# Nanobody substitutions against an Actinophytocola plasmid stabilization protein

Target, a plasmid stabilization protein from Actinophytocola sp.: MSDSYSIEFRRSAEKALAKLDGRTRARILRNVAALADDPRPTGVKSLTGEHGLWRIRVGDYRVVYEIRDNELLVLVIRVAHRREVYRKH

Starting nanobody, numbered sequentially along the chain: QVKLEESGGGLVQAGGSLRLSCAASERTSSIESMAWFRQAPGAEREFVAVILWSLNLTYYADSVKGRFTISRDNAKVTVYLQMNNLKREDTAVYFCAVSDRSGFSKNPSYYDYWGQGTQVTVSS

The predicted pose of the binder on its target:
């Protein structure tokens, strides 16, 4: 229990979060902060074909992050509206 | 090298308030997260609150939510911890800590620079 994960943000995720209204950003960040204590919460999705990538849903948004267990690190890679995620394949 | 100086500690009655300050030796973009930790006698240093500059993220330990507020000035030189409804269990030395990484952790080892601490004592 003494070990929690650090939470870090890639520049692209920071930029995406900065464009959101304050309420939406706060809701997403609250869910991201909870990953420090449970990086694989109920309902999380492991992205097929990409080792170490995971996705949580916060309303209409998707947060993609990497879990590095050996570093106790959650790295937030992307935050996007669910329609934008599908379009940017 | 960043030097941190905490101030604002003291003796206060239970239910009272104090405001702690943490002044950094220089204003630089290399400070991305600033956190408060505390250590009671005989206990481990524990996370209290953190603020991330670029994301305007604040995050609090459950034991202080709703009573403590972390904030910073516009110059990014000073971080404050407003402590309301203080309890005897809040008695501790409070430390300011910083990291140049865009993120946070409850683990003290995440933070690179530490202040020397300021004592907060809550009496009944």
């Amino acid at each position: 229990m003494s070990d929690s994960y650090s939470i870090e943000f890639r520049r692209s995720a920071e930029k995406a979060l900065a464009k959101l209204d304050g309420r939406t950003r706060a809701r997403i960040l609250r869910n991201v902060a909870a990953l420090a204590d449970d990086p694989r919460p109920t309902g999380v999705k492991s992205l097929t074909g990409e080792h170490g990538l995971w996705r949580i849903r916060v309303g209409d948004y998707r947060v993609v992050y990497e879990i590095r267990d050996n570093e106790l690190l959650v790295l937030v890679i992307r935050v996007a509206h669910r329609r934008e995620v599908y379009r940017k394949h | 090298q960043v030097k941190l100086e905490e101030s604002g500690g003291g003796l206060v009655q239970a239910g009272g308030s104090l405001r702690l300050s943490c002044a950094a030796s220089e204003r630089t973009s290399s400070i991305e997260s600033m956190a408060w930790f505390r250590q009671a006698p005989g206990a481990e240093r524990e996370f209290v609150a953190v603020i991330l500059w670029s994301l305007n993220l604040t995050y609090y330990a459950d034991s202080v939510k709703g009573r403590f507020t972390i904030s910073r000035d516009n110059a990014k030189v000073t971080v404050y911890l407003q402590m309301n409804n203080l309890k005897r269990e809040d008695t501790a030395v409070y430390f300011c800590a910083v990291s140049d990484r865009s993120g946070f952790s409850k683990n003290p080892s995440y933070y690179d620079y530490w202040g020397q601490g300021t004592q907060v004592t809550v009496s009944s």

All structures and effects on binding came from computational prediction, and none was measured.

## L52D, S102D and F104Y

With L52D, S102D and F104Y, predicted binding was far weaker than for the starting design, and no reliable pose emerged. In CDR2, Leu52 had packed on target Phe9. In CDR3, Ser102 and Phe104 had formed backbone hydrogen bonds with target strand residues Phe9 and Ile7. Ser102 had also hydrogen-bonded to target Glu14, which an aspartate might repel.

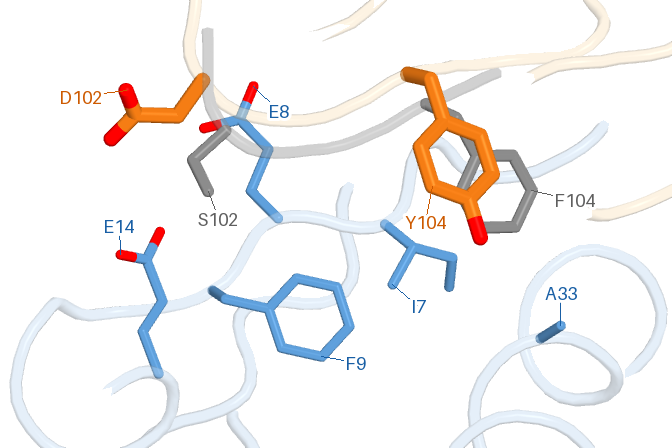
S102D and F104Y overlaid on the earlier pose, with old side chains gray, new ones orange and target Ile7, Phe9, Glu14 and Ala33 blue. The close-ups each come from a single predicted structure, whose polar contacts are dashed; the description keeps to bonds found in a majority of the models.

## L55I, K106L and Y110F

The candidate carrying L55I, K106L and Y110F ranked lower. CDR2 Leu55 had packed against target Phe9, Glu14, Leu17 and Leu29, whereas isoleucine only grazed the surface. In CDR3, Leu106 gave up the salt bridge to target Asp37, and Phe110 kept target Ser6 but lost its packing and hydrogen bond with Glu8.

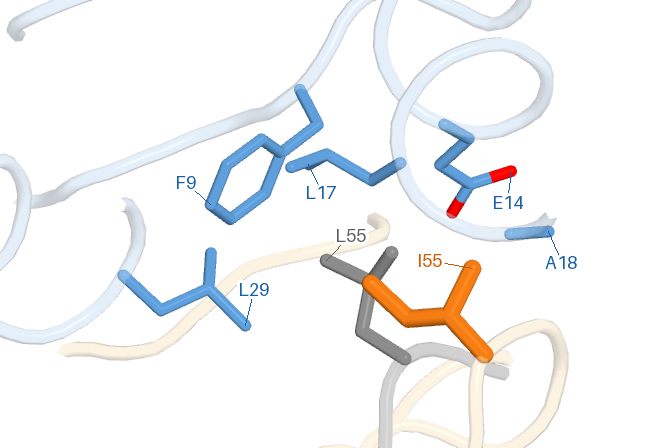
L55I beside target Phe9, Glu14, Leu17 and Leu29.

## T28A, K106R and Y110F

T28A, K106R and Y110F left predicted affinity about unchanged and were not kept. CDR1 position 28 had no stable contact in either form. Arg106 preserved the bridge to target Asp37 and added a hydrogen bond to Ser4, while Phe110 again lost target Glu8. The pose shifted, trading some CDR2 packing for contacts including a salt bridge from binder Glu32 to target Arg11.

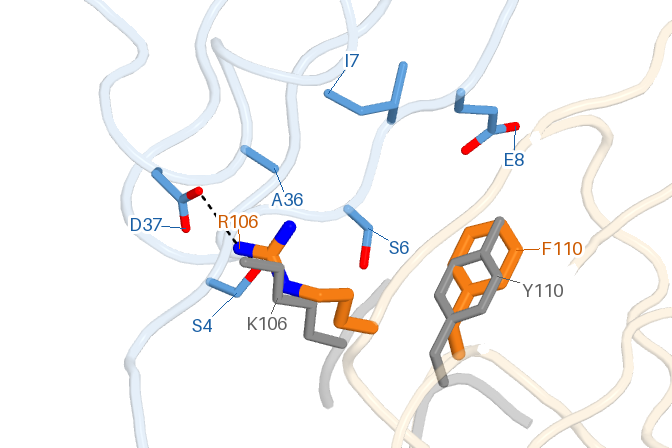
K106R and Y110F near target Ser4, Ser6, Glu8 and Asp37.

## L55G, L57F and Y110H

Predicted affinity fell with L55G, L57F and Y110H. Glycine removed the packing of Leu55, plausibly the main cost. In CDR2, Phe57 lay on target Leu29 and Arg30, where leucine had contacted Phe9 and Leu29. His110 retained only packing on target Glu8, and binder Ser102 lost its original hydrogen bonds.

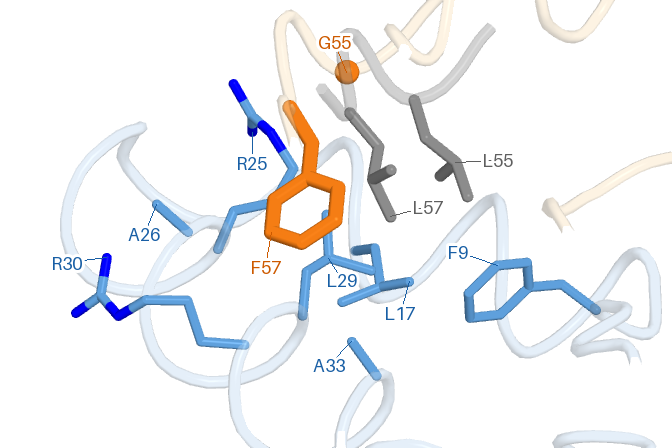
L55G and L57F near target Phe9, Leu17, Leu29 and Arg30.

## L55Q and G103Y

L55Q with G103Y ranked far lower. In a shifted pose, the polar Gln55 lay against target Glu14, Lys15 and Ala18, away from the hydrophobic Phe9 and Leu29. CDR3 Gly103 had only brushed the target strand. Tyrosine there packed on target Glu8 and may have crowded out binder Tyr110, which lost that contact.

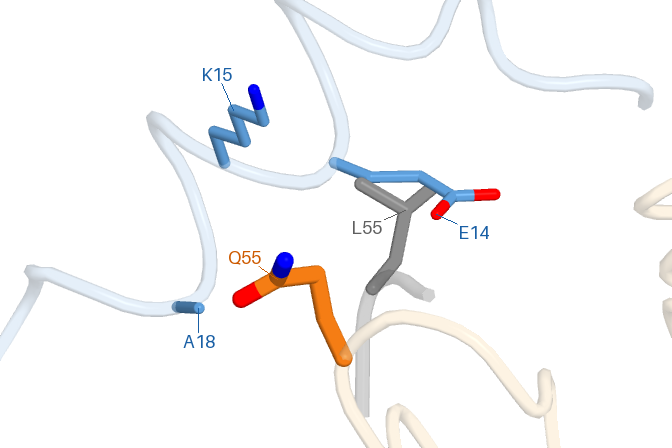
L55Q near target Glu14, Lys15 and Ala18, with the old binder overlaid on the new pose.

## R101L and S105N

After R101L and S105N, predicted binding was much weaker, with no dependable pose. In CDR3, Arg101 had formed a salt bridge with target Glu8, which leucine cannot do. Ser105 had sat against target Ser6, where asparagine may have been too large.

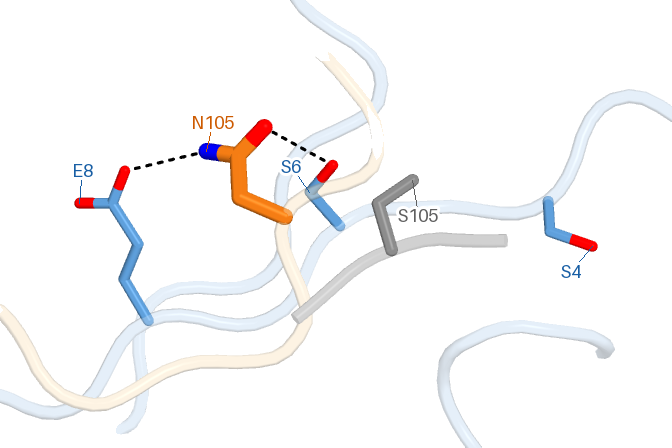
S105N near target Ser4, Ser6 and Glu8.

## S54L and Y110W

S54L and Y110W raised predicted affinity, and this candidate became the best design so far. In CDR2, Leu54 packed on target Glu14, which serine had hardly reached, and neighboring Leu55 gained target Ala18. Trp110 covered target Ser6 and Glu8 without tyrosine's hydrogen bond. The larger nonpolar surfaces probably helped, though their contributions could not be separated.

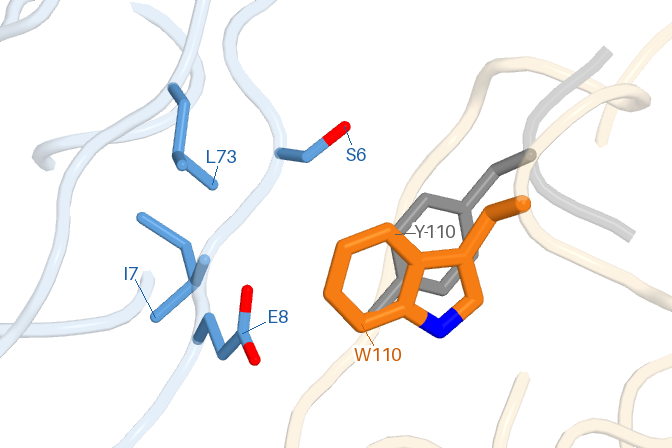
Y110W beside target Ser6, Ile7, Glu8 and Leu73.

## R101L and K106T

Adding R101L and K106T made predicted binding far weaker. Leu101 had no lasting contact, and Thr106 merely brushed target Ser4. The salt bridges to target Glu8 and Asp37 both disappeared, suggesting that CDR3 needed positive charge opposite these acids.

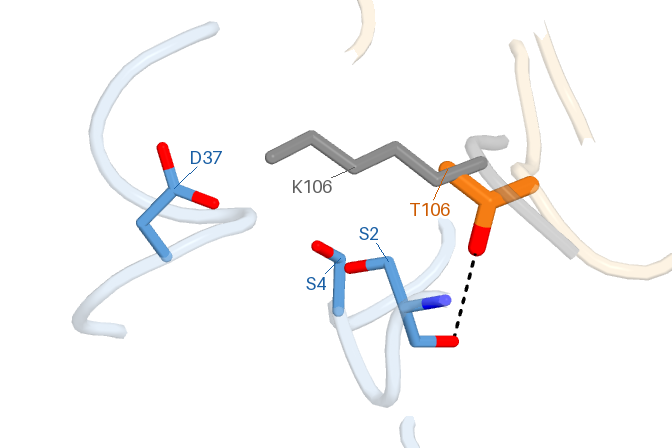
K106T near target Ser2, Ser4 and Asp37.

## G103V, F104K and K106Q

Predicted affinity dropped sharply with G103V, F104K and K106Q. Val103 pressed against target Glu8, where glycine had made only light contact. Lys104 kept the backbone bond to target Ile7 but lost phenylalanine's packing on Ile7, Ala33 and Ala36, a nonpolar patch ill suited to a charge. Gln106 lost the bridge to target Asp37.

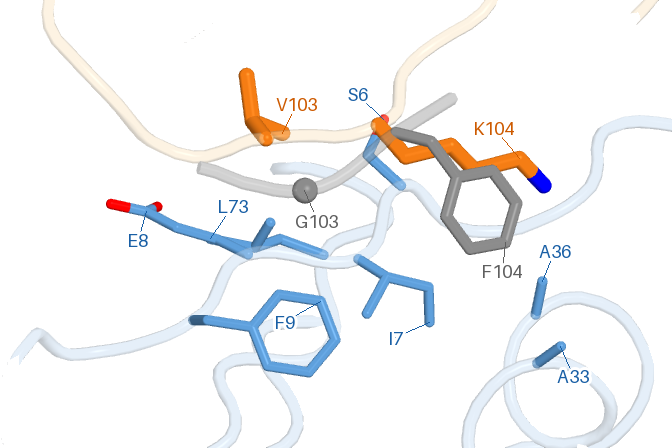
G103V and F104K near target Ile7, Glu8, Ala33 and Ala36.

## L52S, G103D and S105D

The combination of L52S, G103D and S105D ranked far lower and could not be placed with confidence. Leu52 had lightly touched target Phe9, and Ser105 had hydrogen-bonded to target Ser6. Two aspartates along a strand already carrying target Glu8 could have introduced both repulsion and crowding.

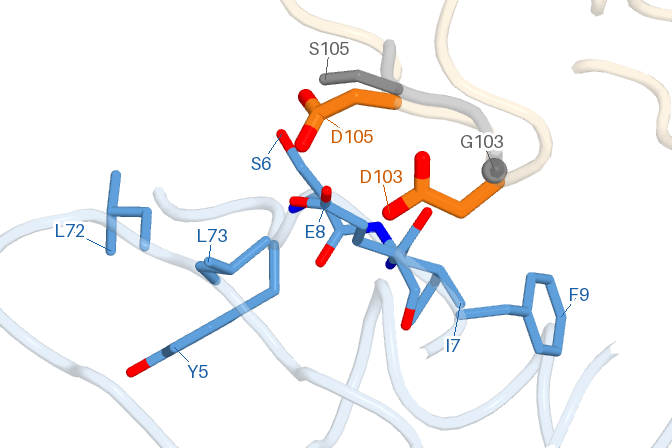
G103D and S105D overlaid on the earlier pose near target Ser6, Ile7 and Glu8.

## L52D, S102T and F104L

For L52D, S102T and F104L, predicted binding was far weaker and the pose was uncertain. The substitutions put a charge near target Phe9, added a branch to the serine that bonded target Phe9 and Glu14, and removed the ring covering target Ile7, Ala33 and Ala36. No single one could be blamed.

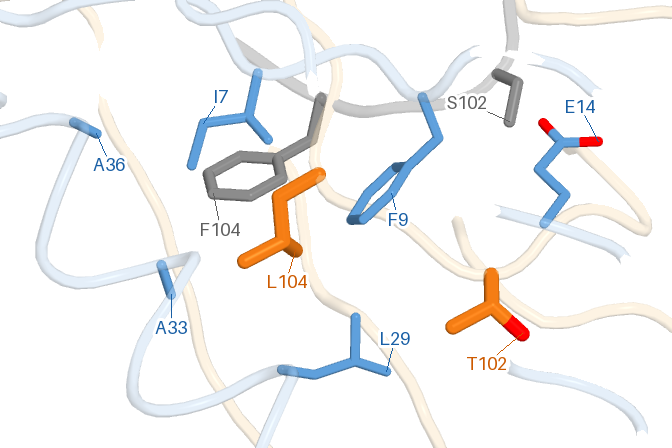
S102T and F104L near target Ile7, Phe9, Glu14 and Ala33.

## S30L and D100L

With S30L and D100L, predicted affinity held roughly level, and neither was carried forward. CDR1 position 30 and CDR3 position 100 made no persistent target contact before or after, so the leucines apparently had nothing to pack against.

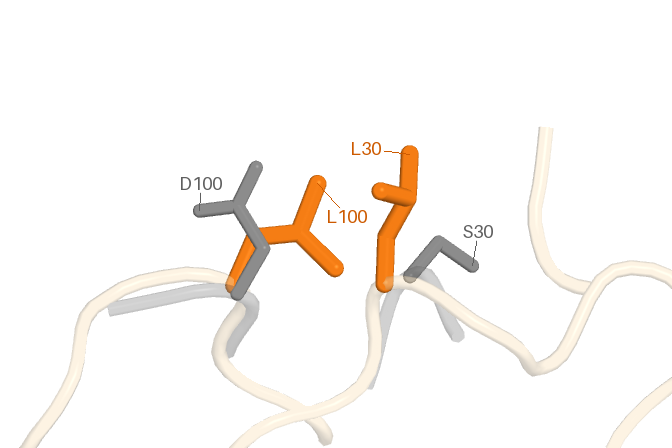
S30L and D100L, with no target residue close enough to draw.

## L55I and R101P

L55I and R101P weakened predicted binding. Ile55 kept target Glu14 and Ala18 but lost Phe9, Leu17 and Leu29, suggesting that shape mattered as well as hydrophobicity. Pro101 packed on target Glu8 but could not pair with its charge.

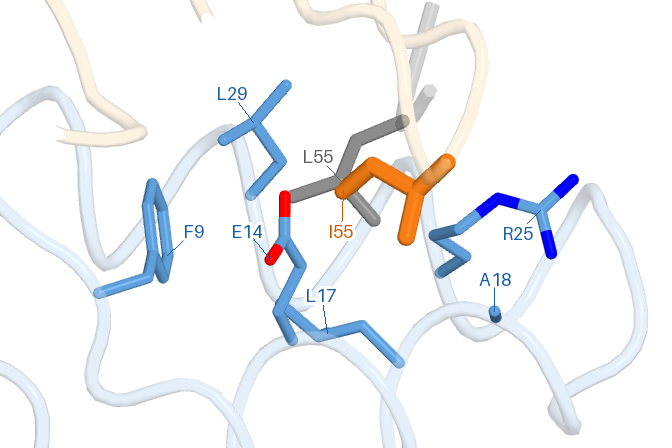
L55I beside target Phe9, Glu14, Leu17, Ala18 and Leu29.

## L55V, Y59F and G103K

Predicted affinity fell steeply with L55V, Y59F and G103K. The shorter Val55 reached only target Glu14. In CDR2, Phe59 added packing on target Phe9 and Leu29 but lacked the hydroxyl that had bonded Asp37. Lys103 packed on target Glu8 without forming a salt bridge, while binder Trp110 lost that contact.

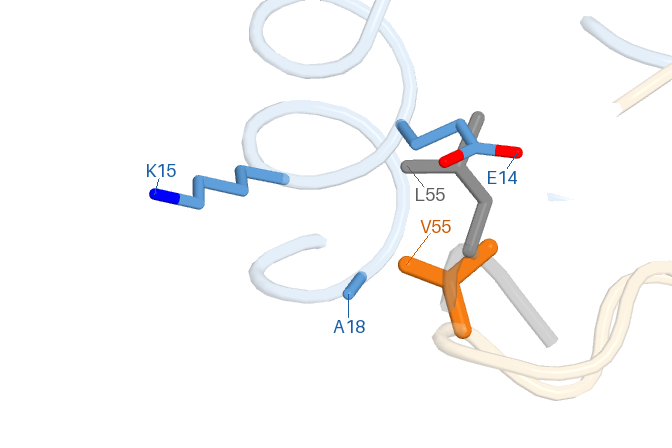
L55V near target Glu14, Lys15 and Ala18, with the old binder overlaid on the new pose.

## L52F and S102G

The pair L52F and S102G ranked lower. Phe52 packed more firmly on target Phe9, but binder Leu55 lost target Phe9 and Leu29, so the ring may have displaced it. Gly102 kept the backbone bond to target Phe9 and lost serine's hydrogen bond to Glu14.

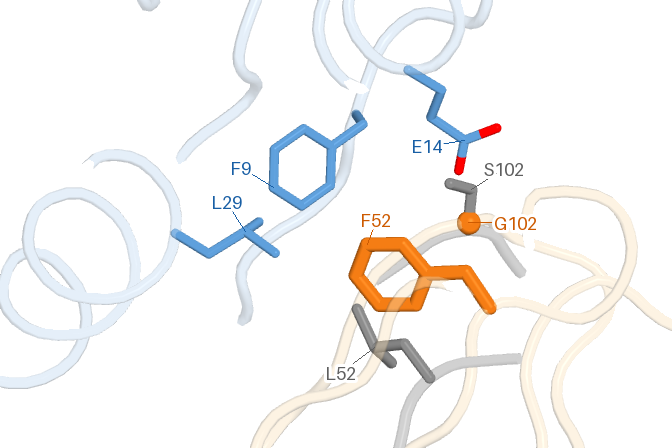
L52F and S102G near target Phe9, Glu14 and Leu29.

## L54K and L55W

L54K with L55W gave about the same predicted binding and was set aside. Lys54 replaced packing on target Glu14 with a salt bridge. Trp55 lost target Phe9 but covered Glu14, Leu17, Ala18, Arg25 and Leu29, suggesting room for a large hydrophobic side chain.

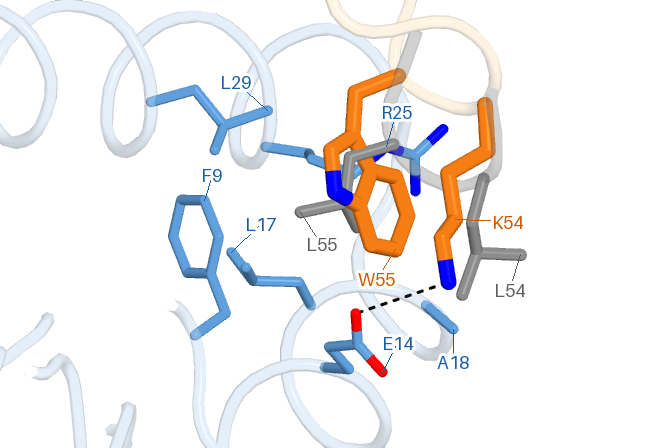
L54K and L55W near target Glu14, Leu17, Arg25 and Leu29.

## L57F, F104L and N107R

With L57F, F104L and N107R, predicted binding was stronger, making this the best design so far. Phe57 extended its position's packing from target Leu29 to Arg30 and Ala33. Leu104 kept its backbone bond and packing with target Ile7 but gave up Ala33 and Ala36. In CDR3, Arg107 reached target Leu72, where asparagine had made no stable contact. Binder Leu55 also gained packing and a backbone hydrogen bond with target Arg25.

Phe57 may have covered surface that the smaller Leu104 vacated. Both had appeared separately in lower-ranked candidates, so the gain could be credited only to the combination.

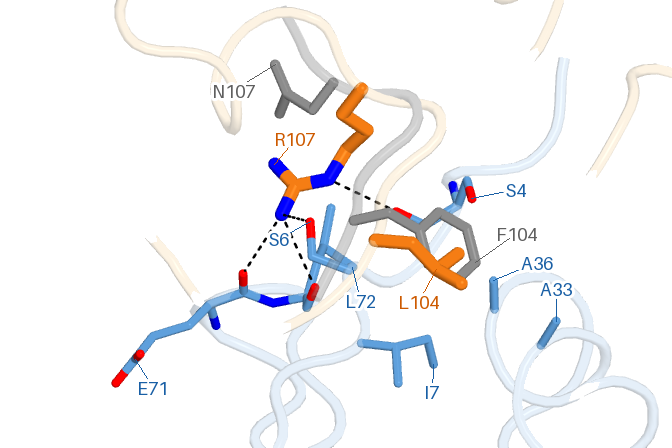
F104L and N107R near target Ile7, Ala33, Ala36 and Leu72.

## L55K and S105P

L55K and S105P sent predicted affinity far down and left no credible pose. Lysine replaced a leucine nestled among hydrophobic target residues and near the positive Arg25. Proline removed the hydroxyl beside target Ser6 and may have distorted the adjacent backbone pairing.

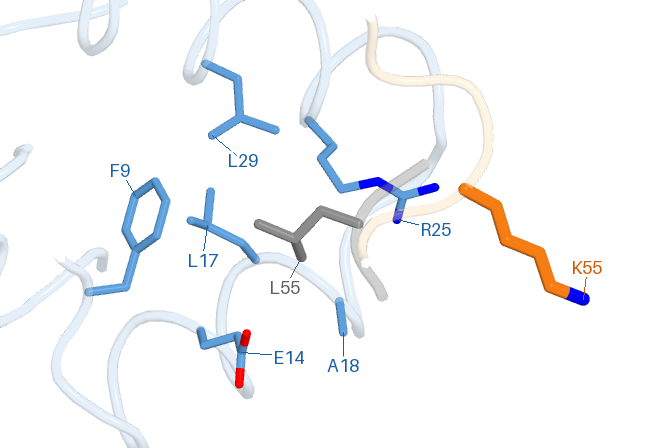
L55K overlaid on the earlier pose near target Phe9, Leu17, Arg25 and Leu29.

## N56G, K106R and S109D

The candidate with N56G, K106R and S109D ranked about level and was not adopted. CDR2 position 56 and CDR3 position 109 had no consistent target contact either way. Arg106 again preserved the bridge to target Asp37, suggesting that either basic residue could serve.

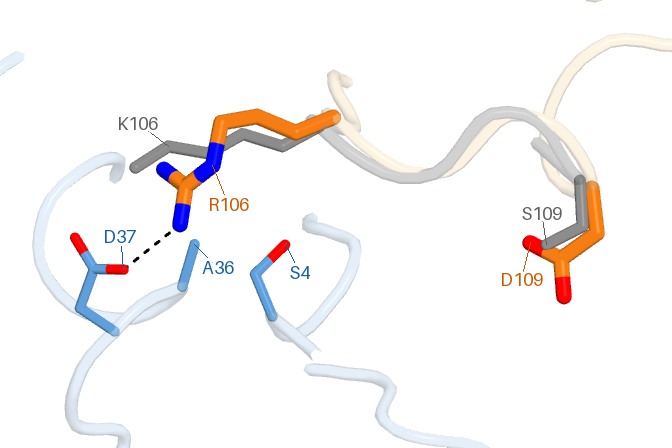
K106R and S109D with target Ser4, Ala36 and Asp37.

## What the predictions favored

The best design overall carried S54L, L57F, F104L, N107R and Y110W. It ranked far higher than the start and had a confidently predicted interface.

Final sequence: QVKLEESGGGLVQAGGSLRLSCAASERTSSIESMAWFRQAPGAEREFVAVILWLLNFTYYADSVKGRFTISRDNAKVTVYLQMNNLKREDTAVYFCAVSDRSGLSKRPSWYDYWGQGTQVTVSS

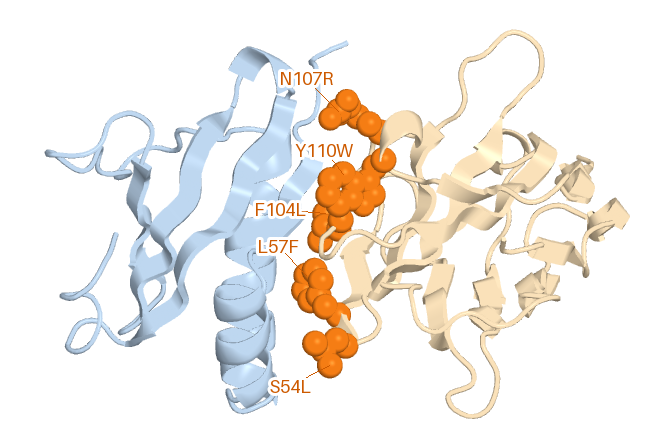
The final complex, with the target pale blue, the binder pale orange and the side chains that differ from the start as orange spheres.

Because substitutions were always combined, the preferences at single positions remained inferences. In CDR3, the predictions favored backbone pairing of binder positions 102 and 104 with target Phe9 and Ile7. This went with serine at 102 to bond target Glu14, glycine at 103, leucine or phenylalanine at 104, and serine at 105 against target Ser6. They also favored Arg101 opposite target Glu8, lysine or arginine at 106 opposite Asp37, and Trp110 over Ser6 and Glu8. Arg107 added a contact with target Leu72.

In CDR2, the predictions favored hydrophobic coverage of the target helices. Leu55 sat at the center, against target Phe9, Leu17, Ala18, Arg25 and Leu29, with tryptophan a tolerated alternative. Around it, Leu54 lay on target Glu14, Phe57 on Leu29, Arg30 and Ala33, and Tyr59 on Ala33.

The predictions argued against small, beta-branched or polar residues at binder position 55, and against removing the positive charge at 101 or 106. Every candidate that replaced Leu52, Ser102, Gly103 or Ser105 also ranked lower, and those placing aspartate along the target strand had no reliable pose.